The surface that the binder covered on this acylphosphatase from Planctomycetia comprised a glycine-rich loop, the helix that follows it, part of a neighboring helix and the end of the chain. The binder was a 65-residue minibinder that met this surface with two helices. All structures and effects on binding described here were computed, not measured.

Target sequence: MNMSEKIRVKAIYNGTVQGVGFRATTAMLAENAGVTGTVRNLPDGSVELVAEGWPGDVDAYLDRIAEQLRHRIDTVDLRRGPATDEFDRFRIAY

Starting binder: DELLEIFDEYSTALVAYLVDQLPSSTSASEKEAFHFNFIAKANKLAEEYKKGEIDFEEMIFKLEN

Predicted complex (target, then binder):
Amino acid sequence: MNMSEKIRVKAIYNGTVQGVGFRATTAMLAENAGVTGTVRNLPDGSVELVAEGWPGDVDAYLDRIAEQLRHRIDTVDLRRGPATDEFDRFRIAY
Amino acid sequence: DELLEIFDEYSTALVAYLVDQLPSSTSASEKEAFHFNFIAKANKLAEEYKKGEIDFEEMIFKLEN
Repeated sequence: MNMSEKIRVKAIYNGTVQGVGFRATTAMLAENAGVTGTVRNLPDGSVELVAEGWPGDVDAYLDRIAEQLRHRIDTVDLRRGPATDEFDRFRIAY
Repeated sequence: DELLEIFDEYSTALVAYLVDQLPSSTSASEKEAFHFNFIAKANKLAEEYKKGEIDFEEMIFKLEN
């Protein structure tokens, strides 16, 4: 059995997060960050991010999102677990 | 407003395309600056549209030019 150390994070961002380039910025920051996953707008006005990768890469990626977008974010609901390896790249989903 | 949702989708696709068209010598920091400048422009245009200062066609034109 592979003892993969990769993780999966699901983050739900609440705030002024839709219609402000939030998804575009998370996708740009994912380039060369060592993460795969998705970002999408949810019907309730929040943004859902799913990111997989090595713990250091995922944590650094999330820190960059917070750094660049903190003025838009009121709250974040974050869940952490083992990676599923279901993604081959980072994409904006719909 | 459906037109604002269309604008958000279009601007998201457009910035990714434009960053990808930058010269291969463009540094990571220069690409990030381009990205954030474009997003700021798009957000300003969306606010002008919401205030009725420009219509949707003007908003698209100014985003592209």

On the binder's first helix, Asp8 and Glu9 formed salt bridges with the target's Arg23. Asp8 also touched Gly19, Glu9 hydrogen-bonded to Tyr94, and Thr12 rested on Ala24. From the second helix, Glu32 paired with the target's Arg64, His35 hydrogen-bonded to Thr25, and both joined Phe36 around Met28. The binder's Ile39 lay over Gly21, and its Asn43 hydrogen-bonded to the backbone of Val20. Each round altered the baseline, meaning the best design so far.

In round 1, T12E/H35V likely disfavored complex formation. The binder's Glu12 left Ala24 to engage the target's Arg23 and Tyr94, but Glu9 lost its own bridge to Arg23, so one acid seemingly just displaced another. Val35 kept Met28 but could not hydrogen-bond to Thr25. Either substitution could have been responsible.

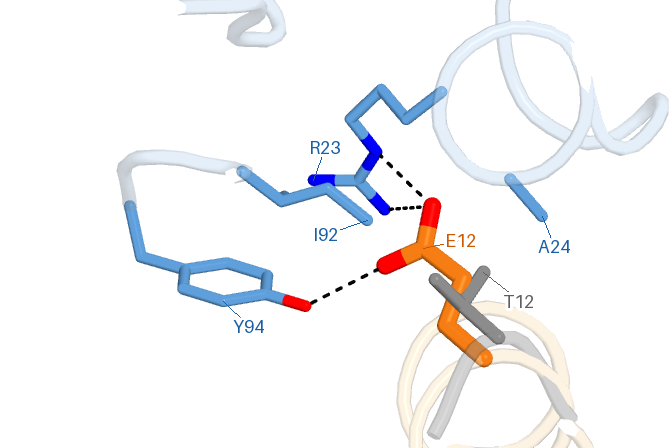
T12E, with the old side chain in gray, the new one in orange, and target residues Arg23, Ala24, Ile92 and Tyr94 in blue. Each close-up shows one of several predicted models, with close polar atoms joined by dashes; the text goes by what most predictions agree on, which may be fewer bonds.

In round 2, T12F made for a far worse predicted binder. The variant could not be placed reliably on the target. Threonine had sat directly against the target's Ala24, where an aromatic ring may not have had room.

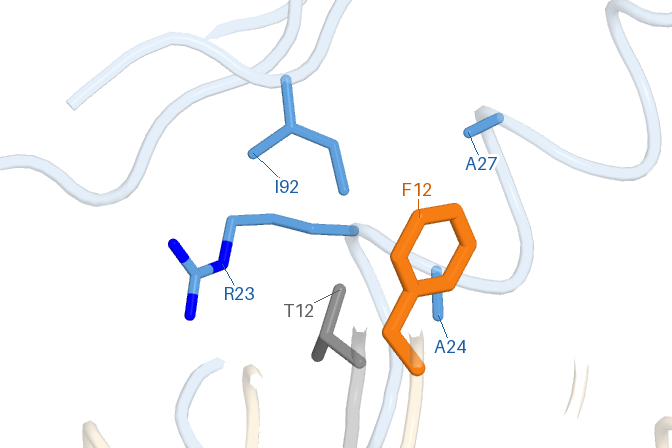
T12F beside target residues Arg23, Ala24, Ala27 and Ile92.

With E9F/I39L installed in round 3, the binder was expected to prove greatly inferior. No dependable binding mode emerged. The pair removed an acid facing the target's Arg23 and reshaped the side chain over Gly21, and their effects could not be separated.

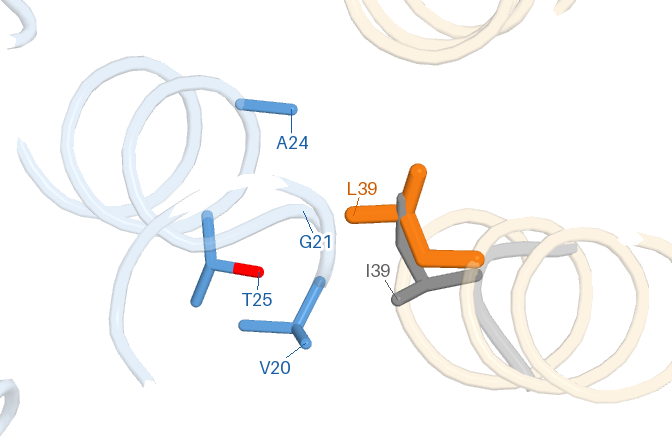
I39L laid onto the earlier design's pose, with target residues Val20, Gly21, Ala24 and Thr25.

Relative to the baseline, E5R strengthened the predicted association in round 4, and it was carried forward. Neither residue at this first-helix position touched the target consistently, so the contacts did not explain the gain.

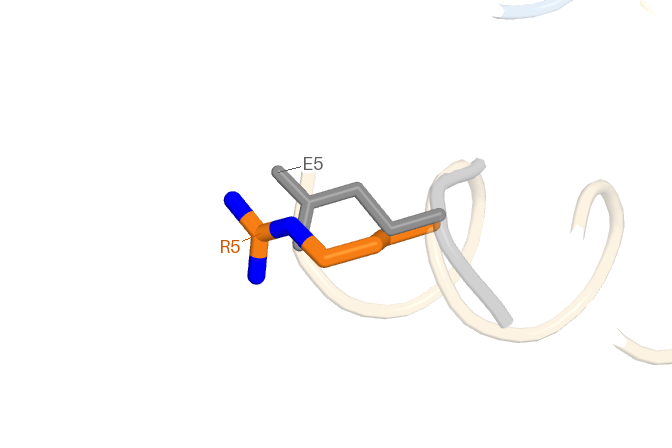
E5R, with no target residue close enough to be drawn.

In round 5, A13K likely disfavored complex formation strongly. The binder's Ala13 had made no lasting contact, yet the lysine variant had no clear docking position. A long, positive side chain may have disturbed the nearby acids that held the target's Arg23, although no contact demonstrated this.

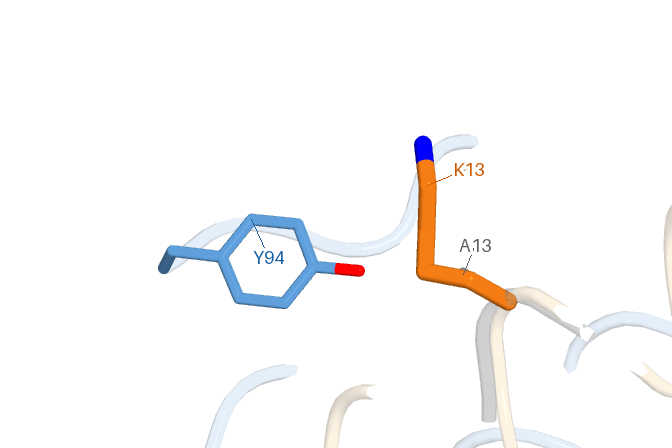
A13K laid onto the earlier design's pose, near the target's Tyr94.

Round 6 introduced A16L, which made for a better predicted binder and joined E5R in the baseline. Alanine had made no regular contact from this point on the first helix, whereas leucine reached the target's Ala24 and Ala27. Their small methyl groups left an open, nonpolar surface, and covering it plausibly supplied the gain.

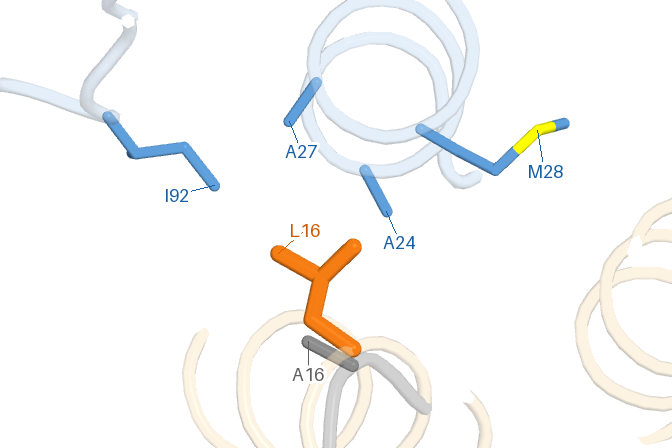
A16L with target residues Ala24, Ala27, Met28 and Ile92.

With H35F/N43Q in round 7, the binder was predicted to be far inferior. Phe35 covered the same target residues as histidine but lacked the hydrogen bond to Thr25, while Gln43 preserved the bond to Val20. The first helix also appeared to shift, as the binder's Phe7 and Asp8 met Val20 and its Leu16 left Ala24. Keeping most local contacts did not guarantee the same overall fit.

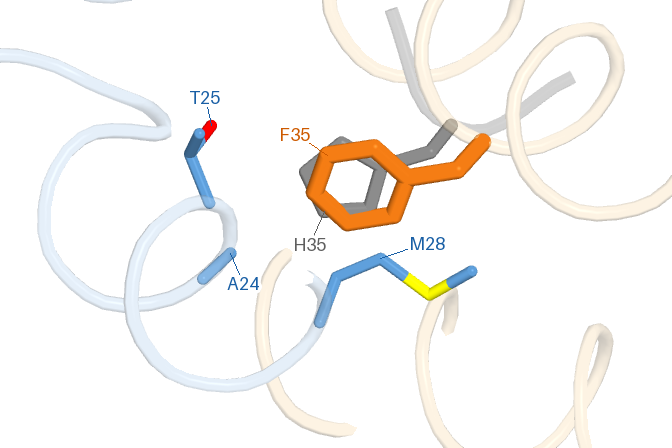
H35F with target residues Ala24, Thr25 and Met28.

In round 8, I39H greatly weakened the modelled association. No trustworthy complex was obtained. The target's Gly21 has no side chain, so isoleucine had lain close to the backbone, a setting that probably suited a polar ring poorly.

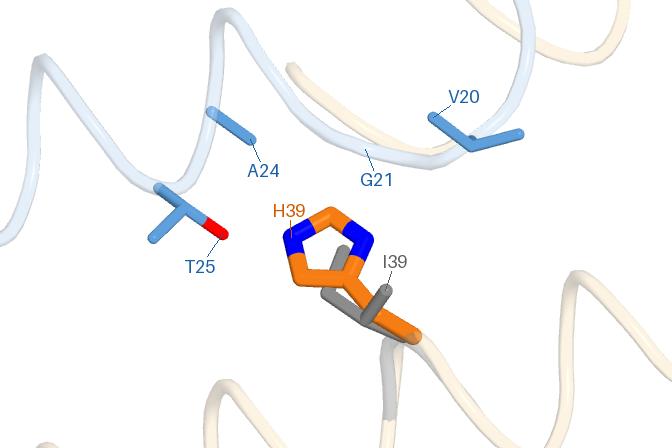
I39H laid onto the earlier design's pose, with target residues Val20, Gly21, Ala24 and Thr25.

E32A, in round 9, likely disfavored complex formation by a wide margin. The binder's glutamate had served two purposes, laying its carbon chain against the target's Met28 and offering its charge to Arg64. Alanine only grazed Met28 and could form no salt bridge.

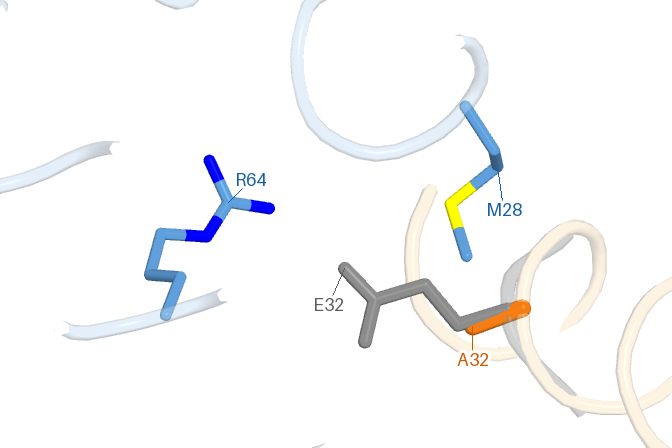
E32A with target residues Met28 and Arg64.

Against the target, N43W made for a much worse predicted binder in round 10. Tryptophan leaned on the target's Arg72 and gave up the backbone hydrogen bond to Val20. Farther away, the binder's Leu16 lost Ala24 and Ala27, suggesting that the bulky ring had tilted the whole binder.

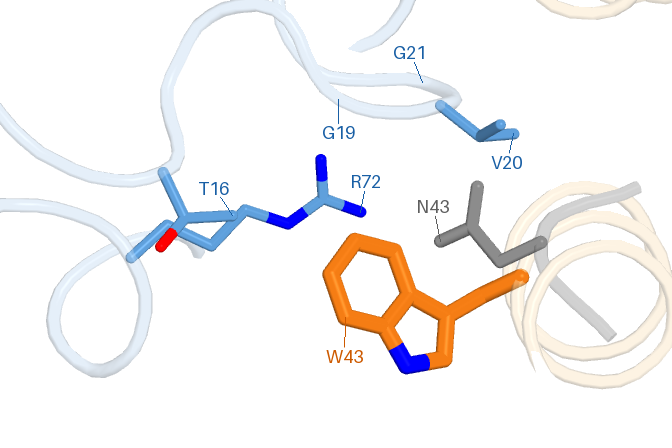
N43W with target residues Thr16, Gly19, Val20, Gly21 and Arg72.

With E32N/N43S in round 11, the binder was expected to be much inferior. Asn32 still touched the target's Met28 but had no charge for Arg64, and the short Ser43 hardly reached Val20. Polarity alone apparently did not replace charge and reach, though the share of each substitution was unknown.

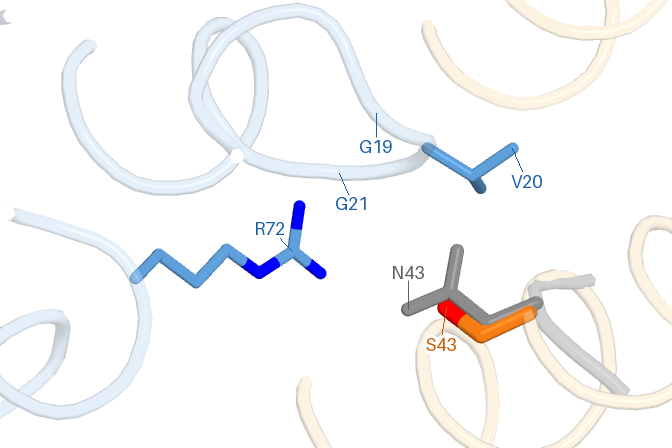
N43S with target residues Gly19, Val20, Gly21 and Arg72.

Relative to the baseline, D8L/N43I sharply weakened the predicted association in round 12. The binder's placement became uncertain. Both substitutions put hydrocarbon where polar groups had engaged the target, Asp8 at Arg23 and Asn43 at the Val20 backbone, which may have left those partners unsatisfied.

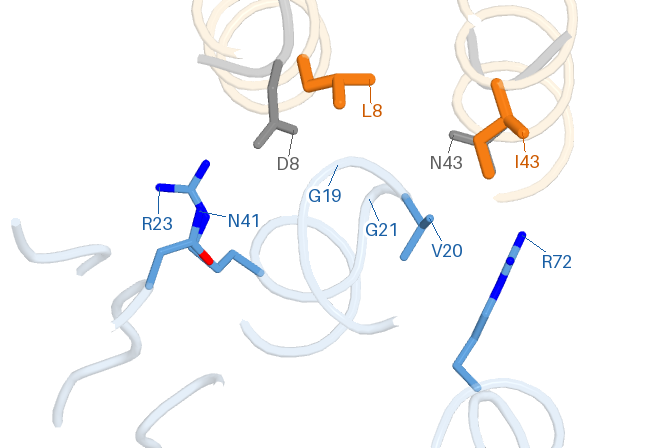
D8L/N43I laid onto the earlier design's pose, with target residues Gly19, Val20, Gly21, Arg23, Asn41 and Arg72.

In round 13, E9D/A28V likely favored complex formation, and both substitutions entered the baseline. Asp9 retained the salt bridge to the target's Arg23 and the packing on Tyr94. The binder's Asp8 gained a hydrogen bond to Asn41 and its Thr12 reached Tyr94, although Leu16 lost Ala24. The shorter acid may have drawn the first helix closer. Position 28, on the second helix, stayed out of regular contact, but a contribution from valine could not be excluded.

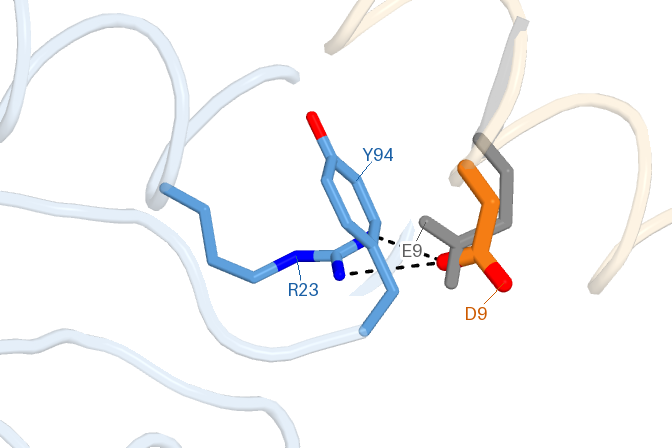
E9D with target residues Arg23 and Tyr94.

D9A made for a worse predicted binder in round 14. Alanine lost the salt bridge and merely brushed the target's Arg23 and Tyr94. The contacts of the binder's Asp8 with Asn41 and Thr12 with Tyr94 also vanished, suggesting that Asp9 had helped position its neighbors.

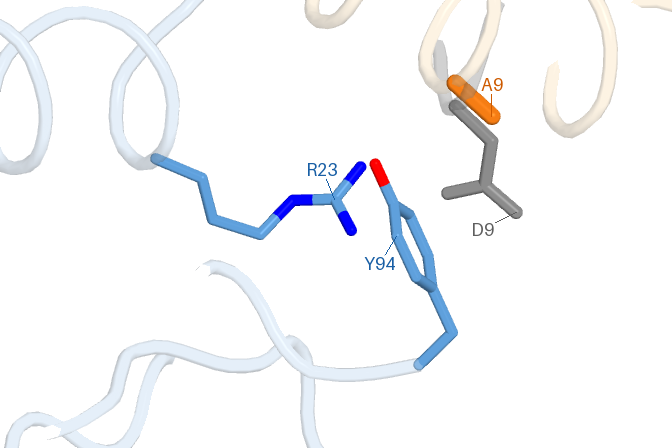
D9A with target residues Arg23 and Tyr94.

With N43K installed in round 15, the binder was predicted to prove far inferior. It found no well-defined position on the target. Lysine replaced the compact amide that had bonded to the Val20 backbone, and its charge may also have been unwelcome near the target's Arg72.

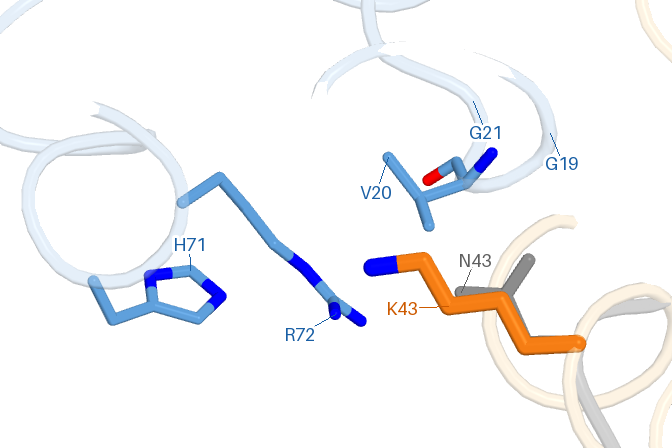
N43K laid onto the earlier design's pose, with target residues Gly19, Val20, Gly21, His71 and Arg72.

In round 16, D9F severely weakened the computed association. Phenylalanine packed on the target's Tyr94, but the bridge to Arg23 disappeared, along with the same neighboring contacts lost with alanine. Aromatic packing apparently could not stand in for the negative charge.

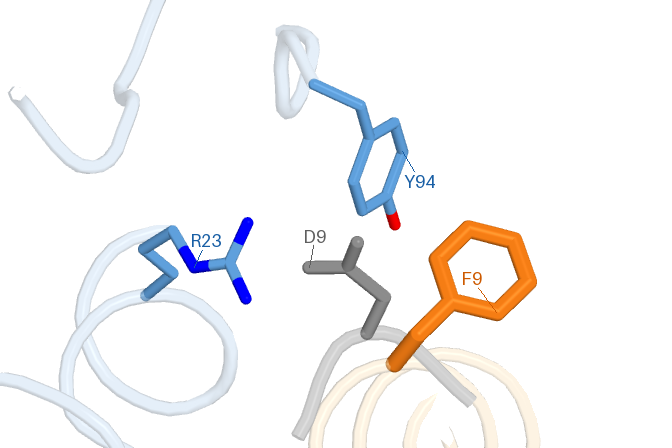
D9F with target residues Arg23 and Tyr94.

H35M, in round 17, likely disfavored complex formation. Methionine lay against the target's Ala24, Thr25 and Met28, and the binder's Phe7 and Ala42 gained contact with Val20. Like valine and phenylalanine before it, however, it lacked the hydrogen bond to Thr25. Made alone, this substitution gave the clearest hint that the bond mattered more than extra packing.

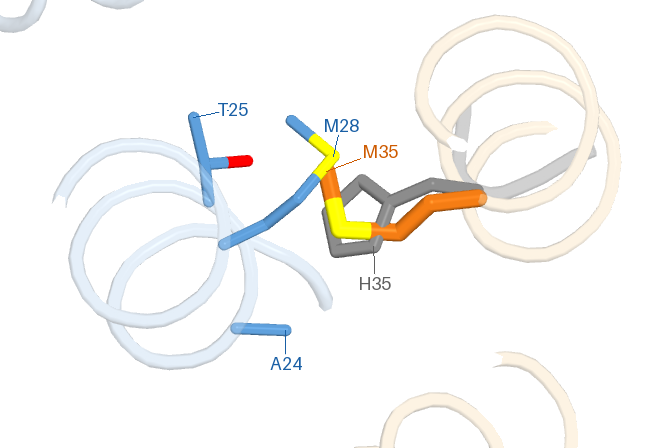
H35M with target residues Ala24, Thr25 and Met28.

In round 18, L16N/I39V made for a worse predicted binder. Leu16, which by then rested on the target's Ala27 and Ile92, gave way to a polar residue that scarcely touched the surface. Val39 likewise only skimmed Gly21. The binder's Thr12 picked up Ile92, but this seemingly did not offset the thinner nonpolar packing at the two sites.

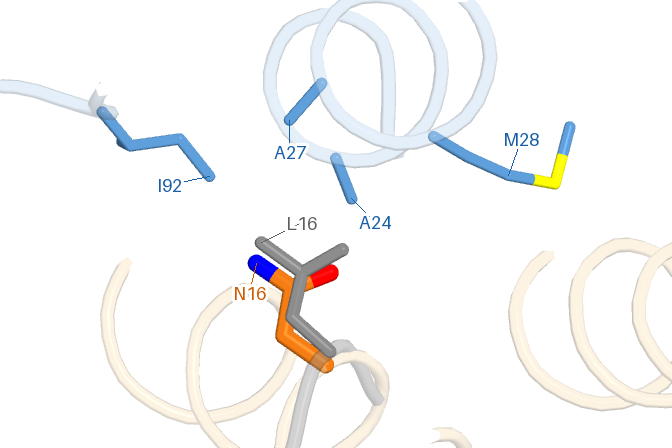
L16N with target residues Ala24, Ala27, Met28 and Ile92.

The best design overall was the round 13 baseline, carrying E5R/E9D/A16L/A28V. It was predicted to bind far better than the starting design, with a confidently modelled interface.

Final binder: DELLRIFDDYSTALVLYLVDQLPSSTSVSEKEAFHFNFIAKANKLAEEYKKGEIDFEEMIFKLEN

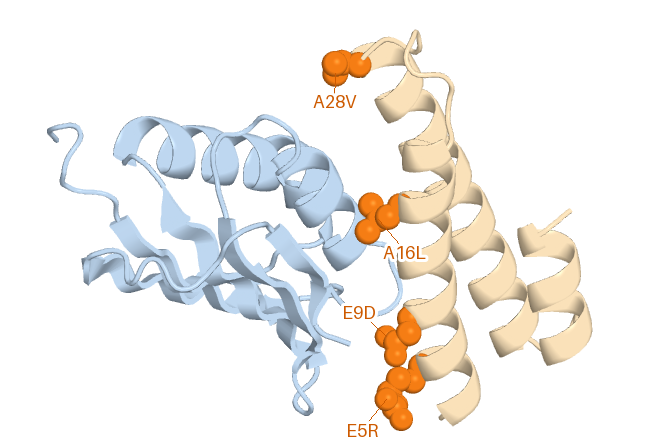
The final complex, with the target in pale blue, the binder in pale orange, and side chains that differ from the start as orange spheres.

On the binder's first helix, the predictions favored acids at positions 8 and 9 facing the target's Arg23, with the evidence firmest at 9. They also favored a small threonine at 12 and a leucine at 16 to cover Ala27 and Ile92. Arg5 helped and Val28 accompanied a gain, neither through a lasting contact.

On the second helix, they favored the original residues: Glu32 for the target's Arg64, His35 for Thr25, Ile39 over Gly21 and Asn43 for the Val20 backbone. The binder's Phe36 packed on Thr25, Met28 and Gln68 but was never varied. The predictions argued against large rings at 9, 12 and 43, histidine at 39, lysine at 13 or 43, and trading an existing salt bridge or hydrogen bond for nonpolar contact.